Student: The target is a protein called Immunity repressor. Where does the nanobody sit on it?

Tutor: On a mostly helical surface that mixes charged and hydrophobic side chains. All the structures and binding effects we discuss are computed, not measured.

Student: Here are the sequences, each numbered sequentially along its chain.

Target: MTAPTTAEVLAHIDQLTAAGMTKQRICHLASIHPSQMSRYAQGLRAPAVDTASRILAITPDTTAPLPVLTEQTLAEEWPHMTSVLGIDGAVGRLANAYHLPARLVRARAVAAGLL

Starting nanobody: QVQLQESGGGLVQPGSSLRLSCAASGFSFKLYDMHWVRQAPGKGPEWVSSINDDGNITNYATSVKGRFSISRDNPSKTLYLQMNSLRPEDSAVYYCARSLFPGGPGNVDGLDYRGQGTQVTVSS

What happens with Y32I, in the binder's CDR1?

Tutor: Y32 hydrogen-bonds to target E77 and rests against target H80. The mutation is predicted to be damaging, and the binder cannot be placed with confidence. Isoleucine has neither the hydroxyl nor the ring, so it probably compromises both contacts.

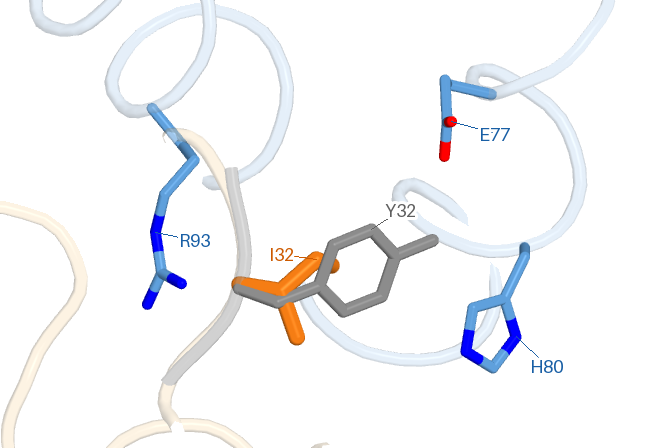
Y32I overlaid on the earlier pose, with the old side chain gray, the new one orange, and target E77, H80 and R93 blue. Throughout, dashed lines are the polar contacts of just the one model drawn; the text follows the consensus of the predictions, so the two can differ.

Student: Back on the starting design, what about L31E with F101Y?

Tutor: In CDR1, L31 lies against target E77, L94 and Y98, and its backbone hydrogen-bonds to target R93. F101, in CDR3, has no consistent contact. This design is a poorer predicted binder, with no reliable pose. A charge in leucine's place may be responsible, but the mutations cannot be judged separately.

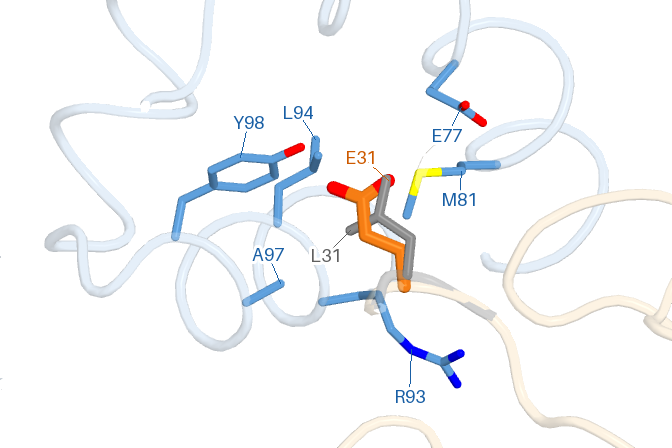
L31E overlaid on the earlier pose, near target E77, R93, L94 and Y98.

Student: And L31D alone, replacing that same packed leucine?

Tutor: It is computed to be unfavorable, and no dependable pose emerges. Aspartate would likely give up hydrophobic packing while bringing a negative charge close to target E77.

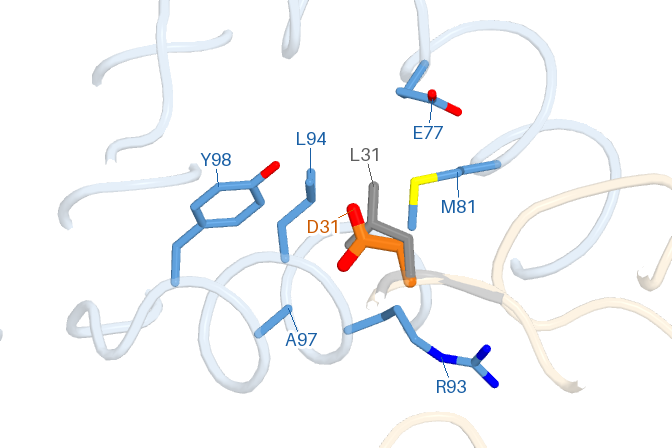
L31D overlaid on the earlier pose, near target E77, M81, L94 and Y98.

Student: L31F keeps the side chain facing target L94 and Y98 hydrophobic. How does it fare?

Tutor: By the model, it is less likely to bind, and its placement is uncertain. Since both acidic and aromatic replacements fall short, this spot seems to need leucine's size and shape as well as its hydrophobicity.

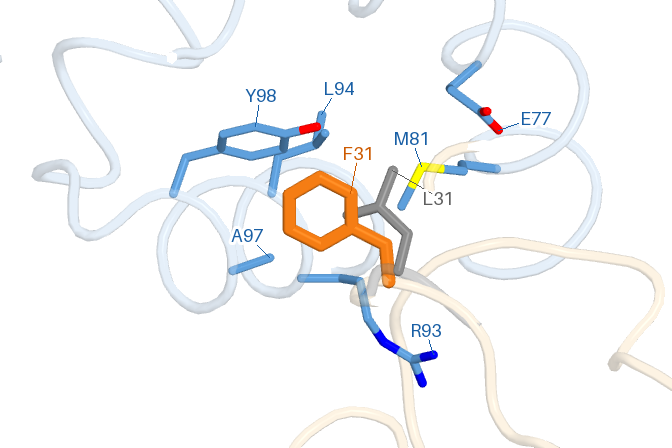
L31F overlaid on the earlier pose, among target M81, L94, A97 and Y98.

Student: What about F27L, in CDR1?

Tutor: F27 only grazes target E77. Leucine here is predicted to be harmful and leaves no convincing pose. So faint a contact does not explain that; perhaps the ring supports the loop's shape.

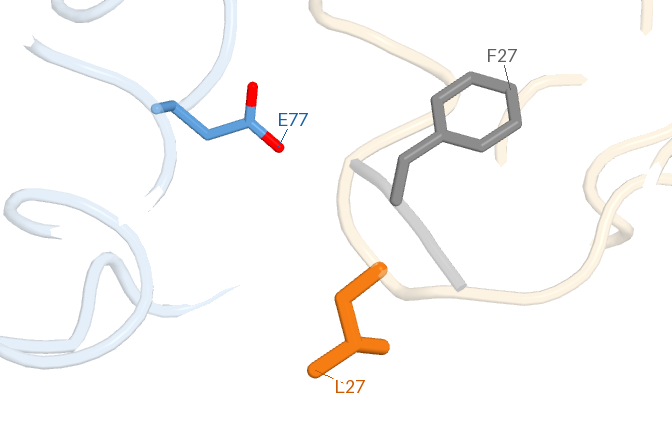
F27L overlaid on the earlier pose, beside target E77.

Student: Y32E changes the tyrosine that meets target E77 and H80. What follows?

Tutor: A poorer predicted binder, without a trustworthy pose, so the starting design remains the incumbent. Like isoleucine, glutamate removes the ring and hydroxyl, and it may also repel target E77.

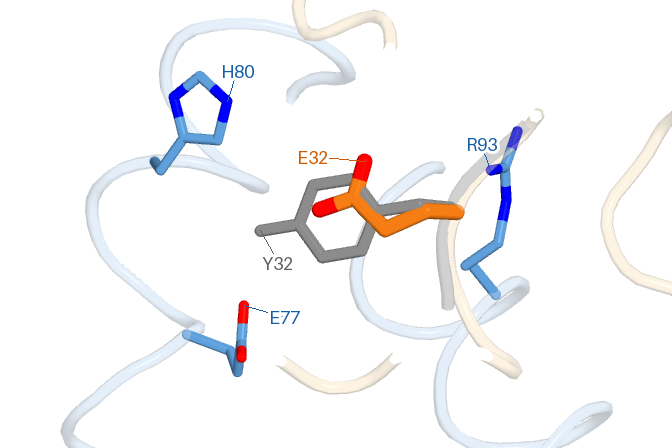
Y32E overlaid on the earlier pose, near target E77, H80 and R93.

Student: What does D53Y do in CDR2?

Tutor: D53 leans on target R93 and forms a salt bridge with it. The mutation is predicted to be advantageous, and this design becomes the incumbent. Y53 still lies against R93, extends over target N96 and A97, and hydrogen-bonds to N96. The broader packing probably outweighs the salt bridge, which can be worth little when water competes for the charges.

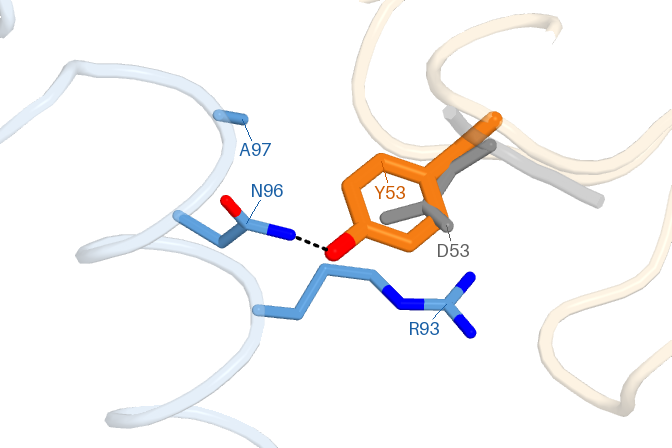
D53Y with target R93, N96 and A97.

Student: Keeping Y53, what about S28A in CDR1?

Tutor: S28 touches target E77 and hydrogen-bonds to it through both backbone and side chain. Alanine is computed to be favorable and is carried forward. A28 retains the packing and the backbone bond. The hydroxyl's bond apparently did not repay the cost of shedding water, or alanine may suit the loop's conformation better.

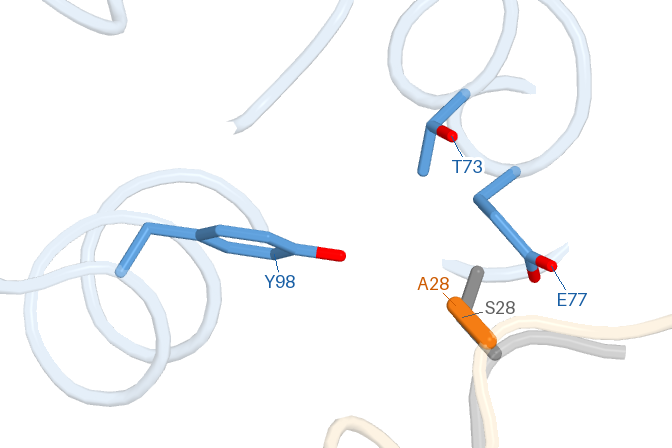
S28A with target T73, E77 and Y98.

Student: How do K30I and I57T fare together?

Tutor: In the incumbent, K30 of CDR1 contacts target P67, A97 and Y98 and hydrogen-bonds to the backbone of A97. I57, in CDR2, has no lasting contact. The pair gives a better predicted binder, and both are kept. I30 meets the same residues without the hydrogen bond, while T57 stays off the target. A branched hydrocarbon plausibly suits this largely nonpolar patch, though neither mutation can be credited alone.

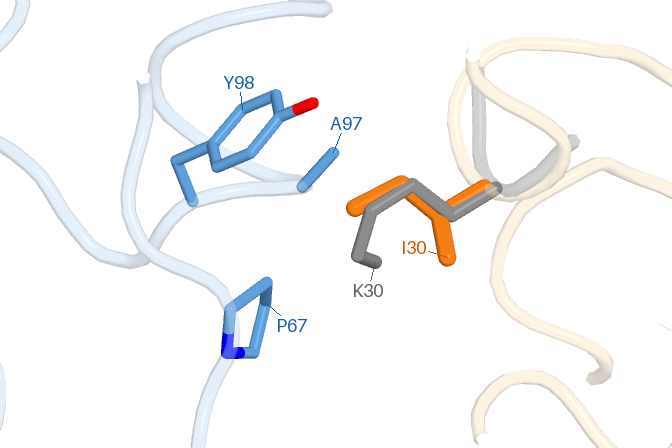
K30I with target P67, A97 and Y98.

Student: And N107D, in CDR3?

Tutor: N107 makes no regular contact with the target. The mutation is predicted to be harmless but brings no clear gain, so the incumbent stands. D107 does not engage the target either, which may be why the charge matters little.

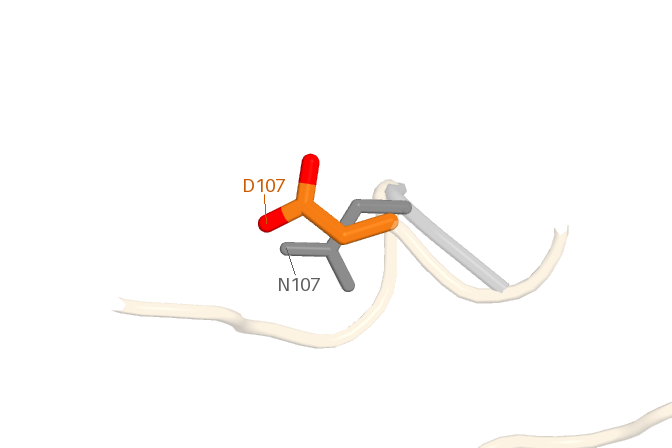
N107D, with no target residue near enough to show.

Student: What about N56G, in CDR2?

Tutor: N56 has no stable contact with the target. This design is more likely to bind, by the model, and takes over as the incumbent. G56 has no such contact either, so the interface offers no explanation. Glycine might ease a turn in the loop.

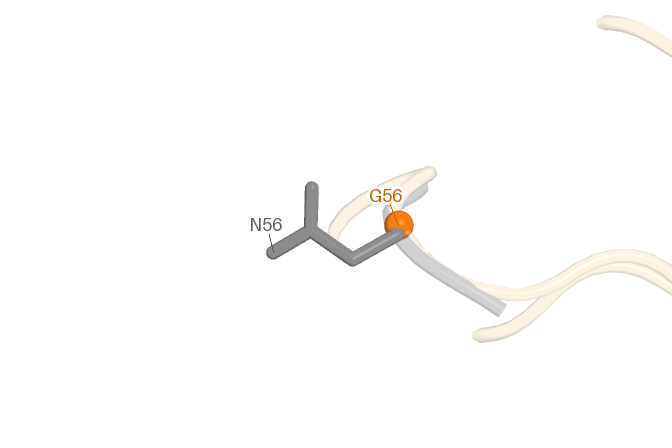
N56G, with no target residue close enough to appear.

Student: How does F27L behave on this incumbent?

Tutor: F27 still just brushes target E77. The mutation is computed to be unfavorable and is dropped. L27 brushes E77 too, but elsewhere binder D33 loses its salt bridge to target R93. That fits the idea that F27 positions the rest of CDR1.

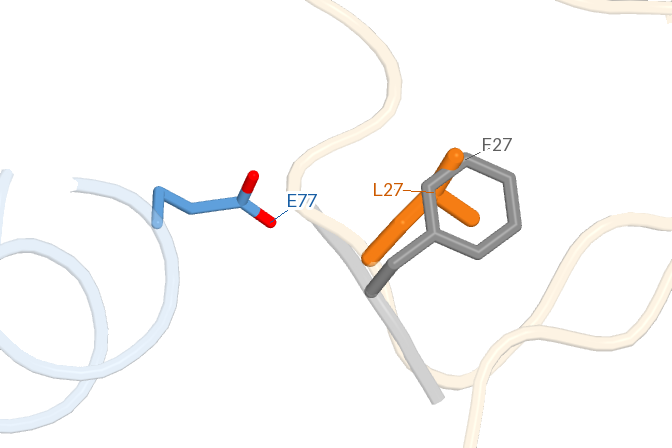
F27L beside target E77.

Student: What happens with F101I, in CDR3?

Tutor: By now F101 rests on target V84. Isoleucine is predicted to be damaging, so phenylalanine stays. I101 still reaches V84, but the salt bridge between binder D33 and target R93 disappears. The ring may help hold the surrounding interface in place.

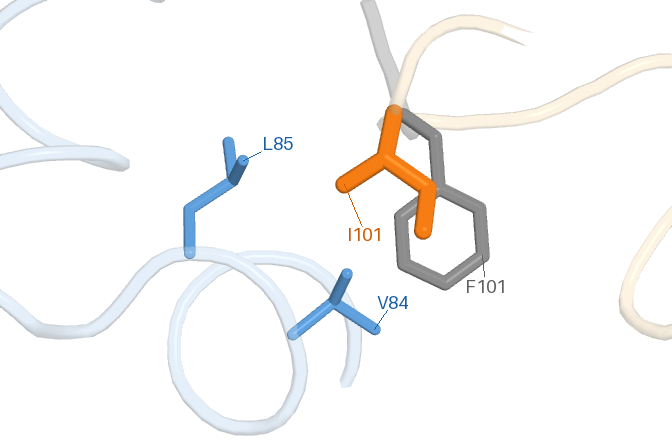
F101I with target V84 and L85.

Student: And G103D, in the same loop?

Tutor: G103 has no persistent target contact. The design is a poorer predicted binder and is set aside. D103 finds no partner on the target, and binder F101 actually gains packing against target L85, so the contacts do not account for the result. CDR3 may need glycine's flexibility here.

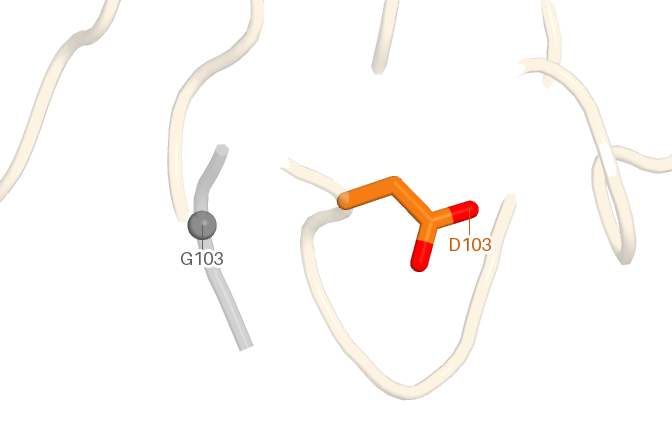
G103D, with the old binder overlaid on the new pose and no target residue near enough to show.

Student: What about I30W with D33K, both in CDR1?

Tutor: I30 sits against target P67, A97 and Y98, while D33 pairs with target R93. By the model, this design is far less likely to bind, and neither mutation is kept. W30 touches P67 and Y98 and hydrogen-bonds to Y98, but leaves A97; K33 has no steady partner. The binder shifts, losing the packing of its L31 against target R93 and its Y32 against target E77. Lysine probably repels R93, and tryptophan may be too bulky, but their shares of the harm are unknown.

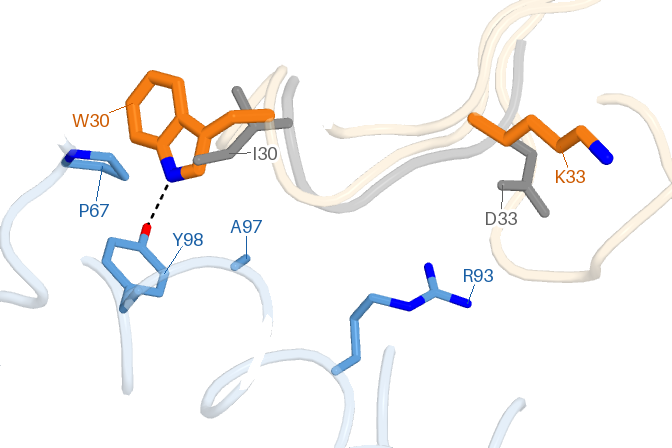
I30W and D33K with target P67, R93, A97 and Y98.

Student: What does F27R do, replacing the ring that skims target E77?

Tutor: It is predicted to be harmful, leaving the incumbent unchanged. R27 makes only glancing contact with target Q72, T73 and Y98. Meanwhile, target E77 loses its bond to the backbone of binder A28 and its packing with binder Y32. As with leucine, removing the ring seems to unsettle CDR1.

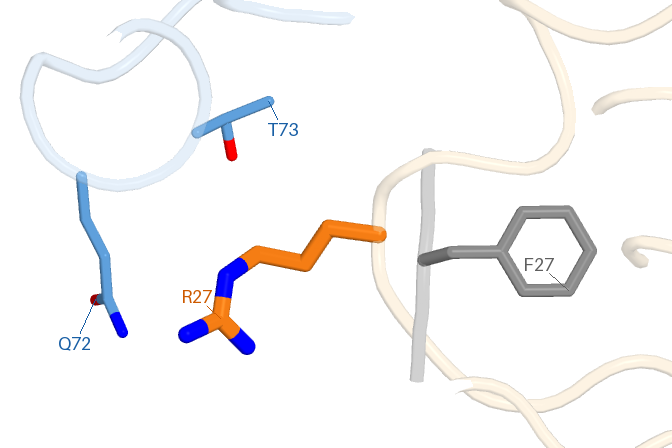
F27R near target Q72 and T73, with the old binder overlaid on the new pose.

Student: Which design comes out best overall?

Tutor: The one carrying S28A, K30I, D53Y, N56G and I57T. It is a far better predicted binder than the start, with a confidently modelled interface.

Final nanobody: QVQLQESGGGLVQPGSSLRLSCAASGFAFILYDMHWVRQAPGKGPEWVSSINYDGGTTNYATSVKGRFSISRDNPSKTLYLQMNSLRPEDSAVYYCARSLFPGGPGNVDGLDYRGQGTQVTVSS

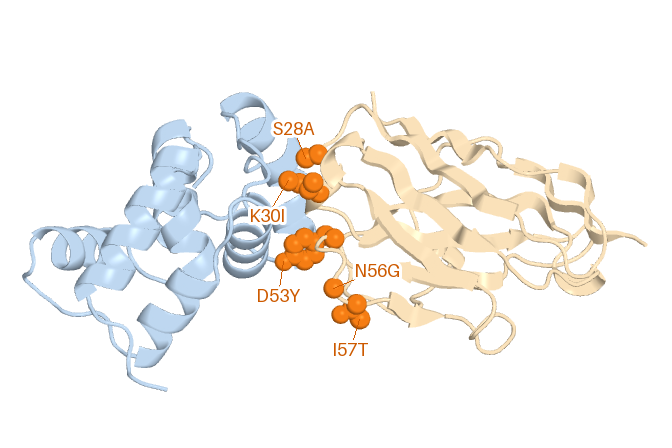
The whole final complex, with the target pale blue, the binder pale orange, and side chains that differ from the start as orange spheres.

Student: So what does this target want from a binder?

Tutor: The predictions favor hydrophobic packing around polar anchors at target E77 and R93. In CDR1, that means a small A28 whose backbone bonds to E77, a tyrosine at 32 meeting E77 and target H80, and an acidic D33 paired with R93. Medium-sized aliphatic side chains complete that loop's grip, with I30 on target P67, A97 and Y98, and L31 against target M81, L94 and Y98.

In CDR2, they favor tyrosine over aspartate at 53, spanning target R93, N96 and A97. In CDR3, hydrophobic L100, which was never varied, covers target H80, M81, V84 and L85, while aromatic F101 adds to the packing on V84. Binder F27, G56 and G103 are also preferred, possibly for loop shape.

They argue against acids or a larger ring at binder position 31, against removing the rings at 27, 32 or 101, and most strongly against combining a bulky residue at 30 with a positive charge at 33.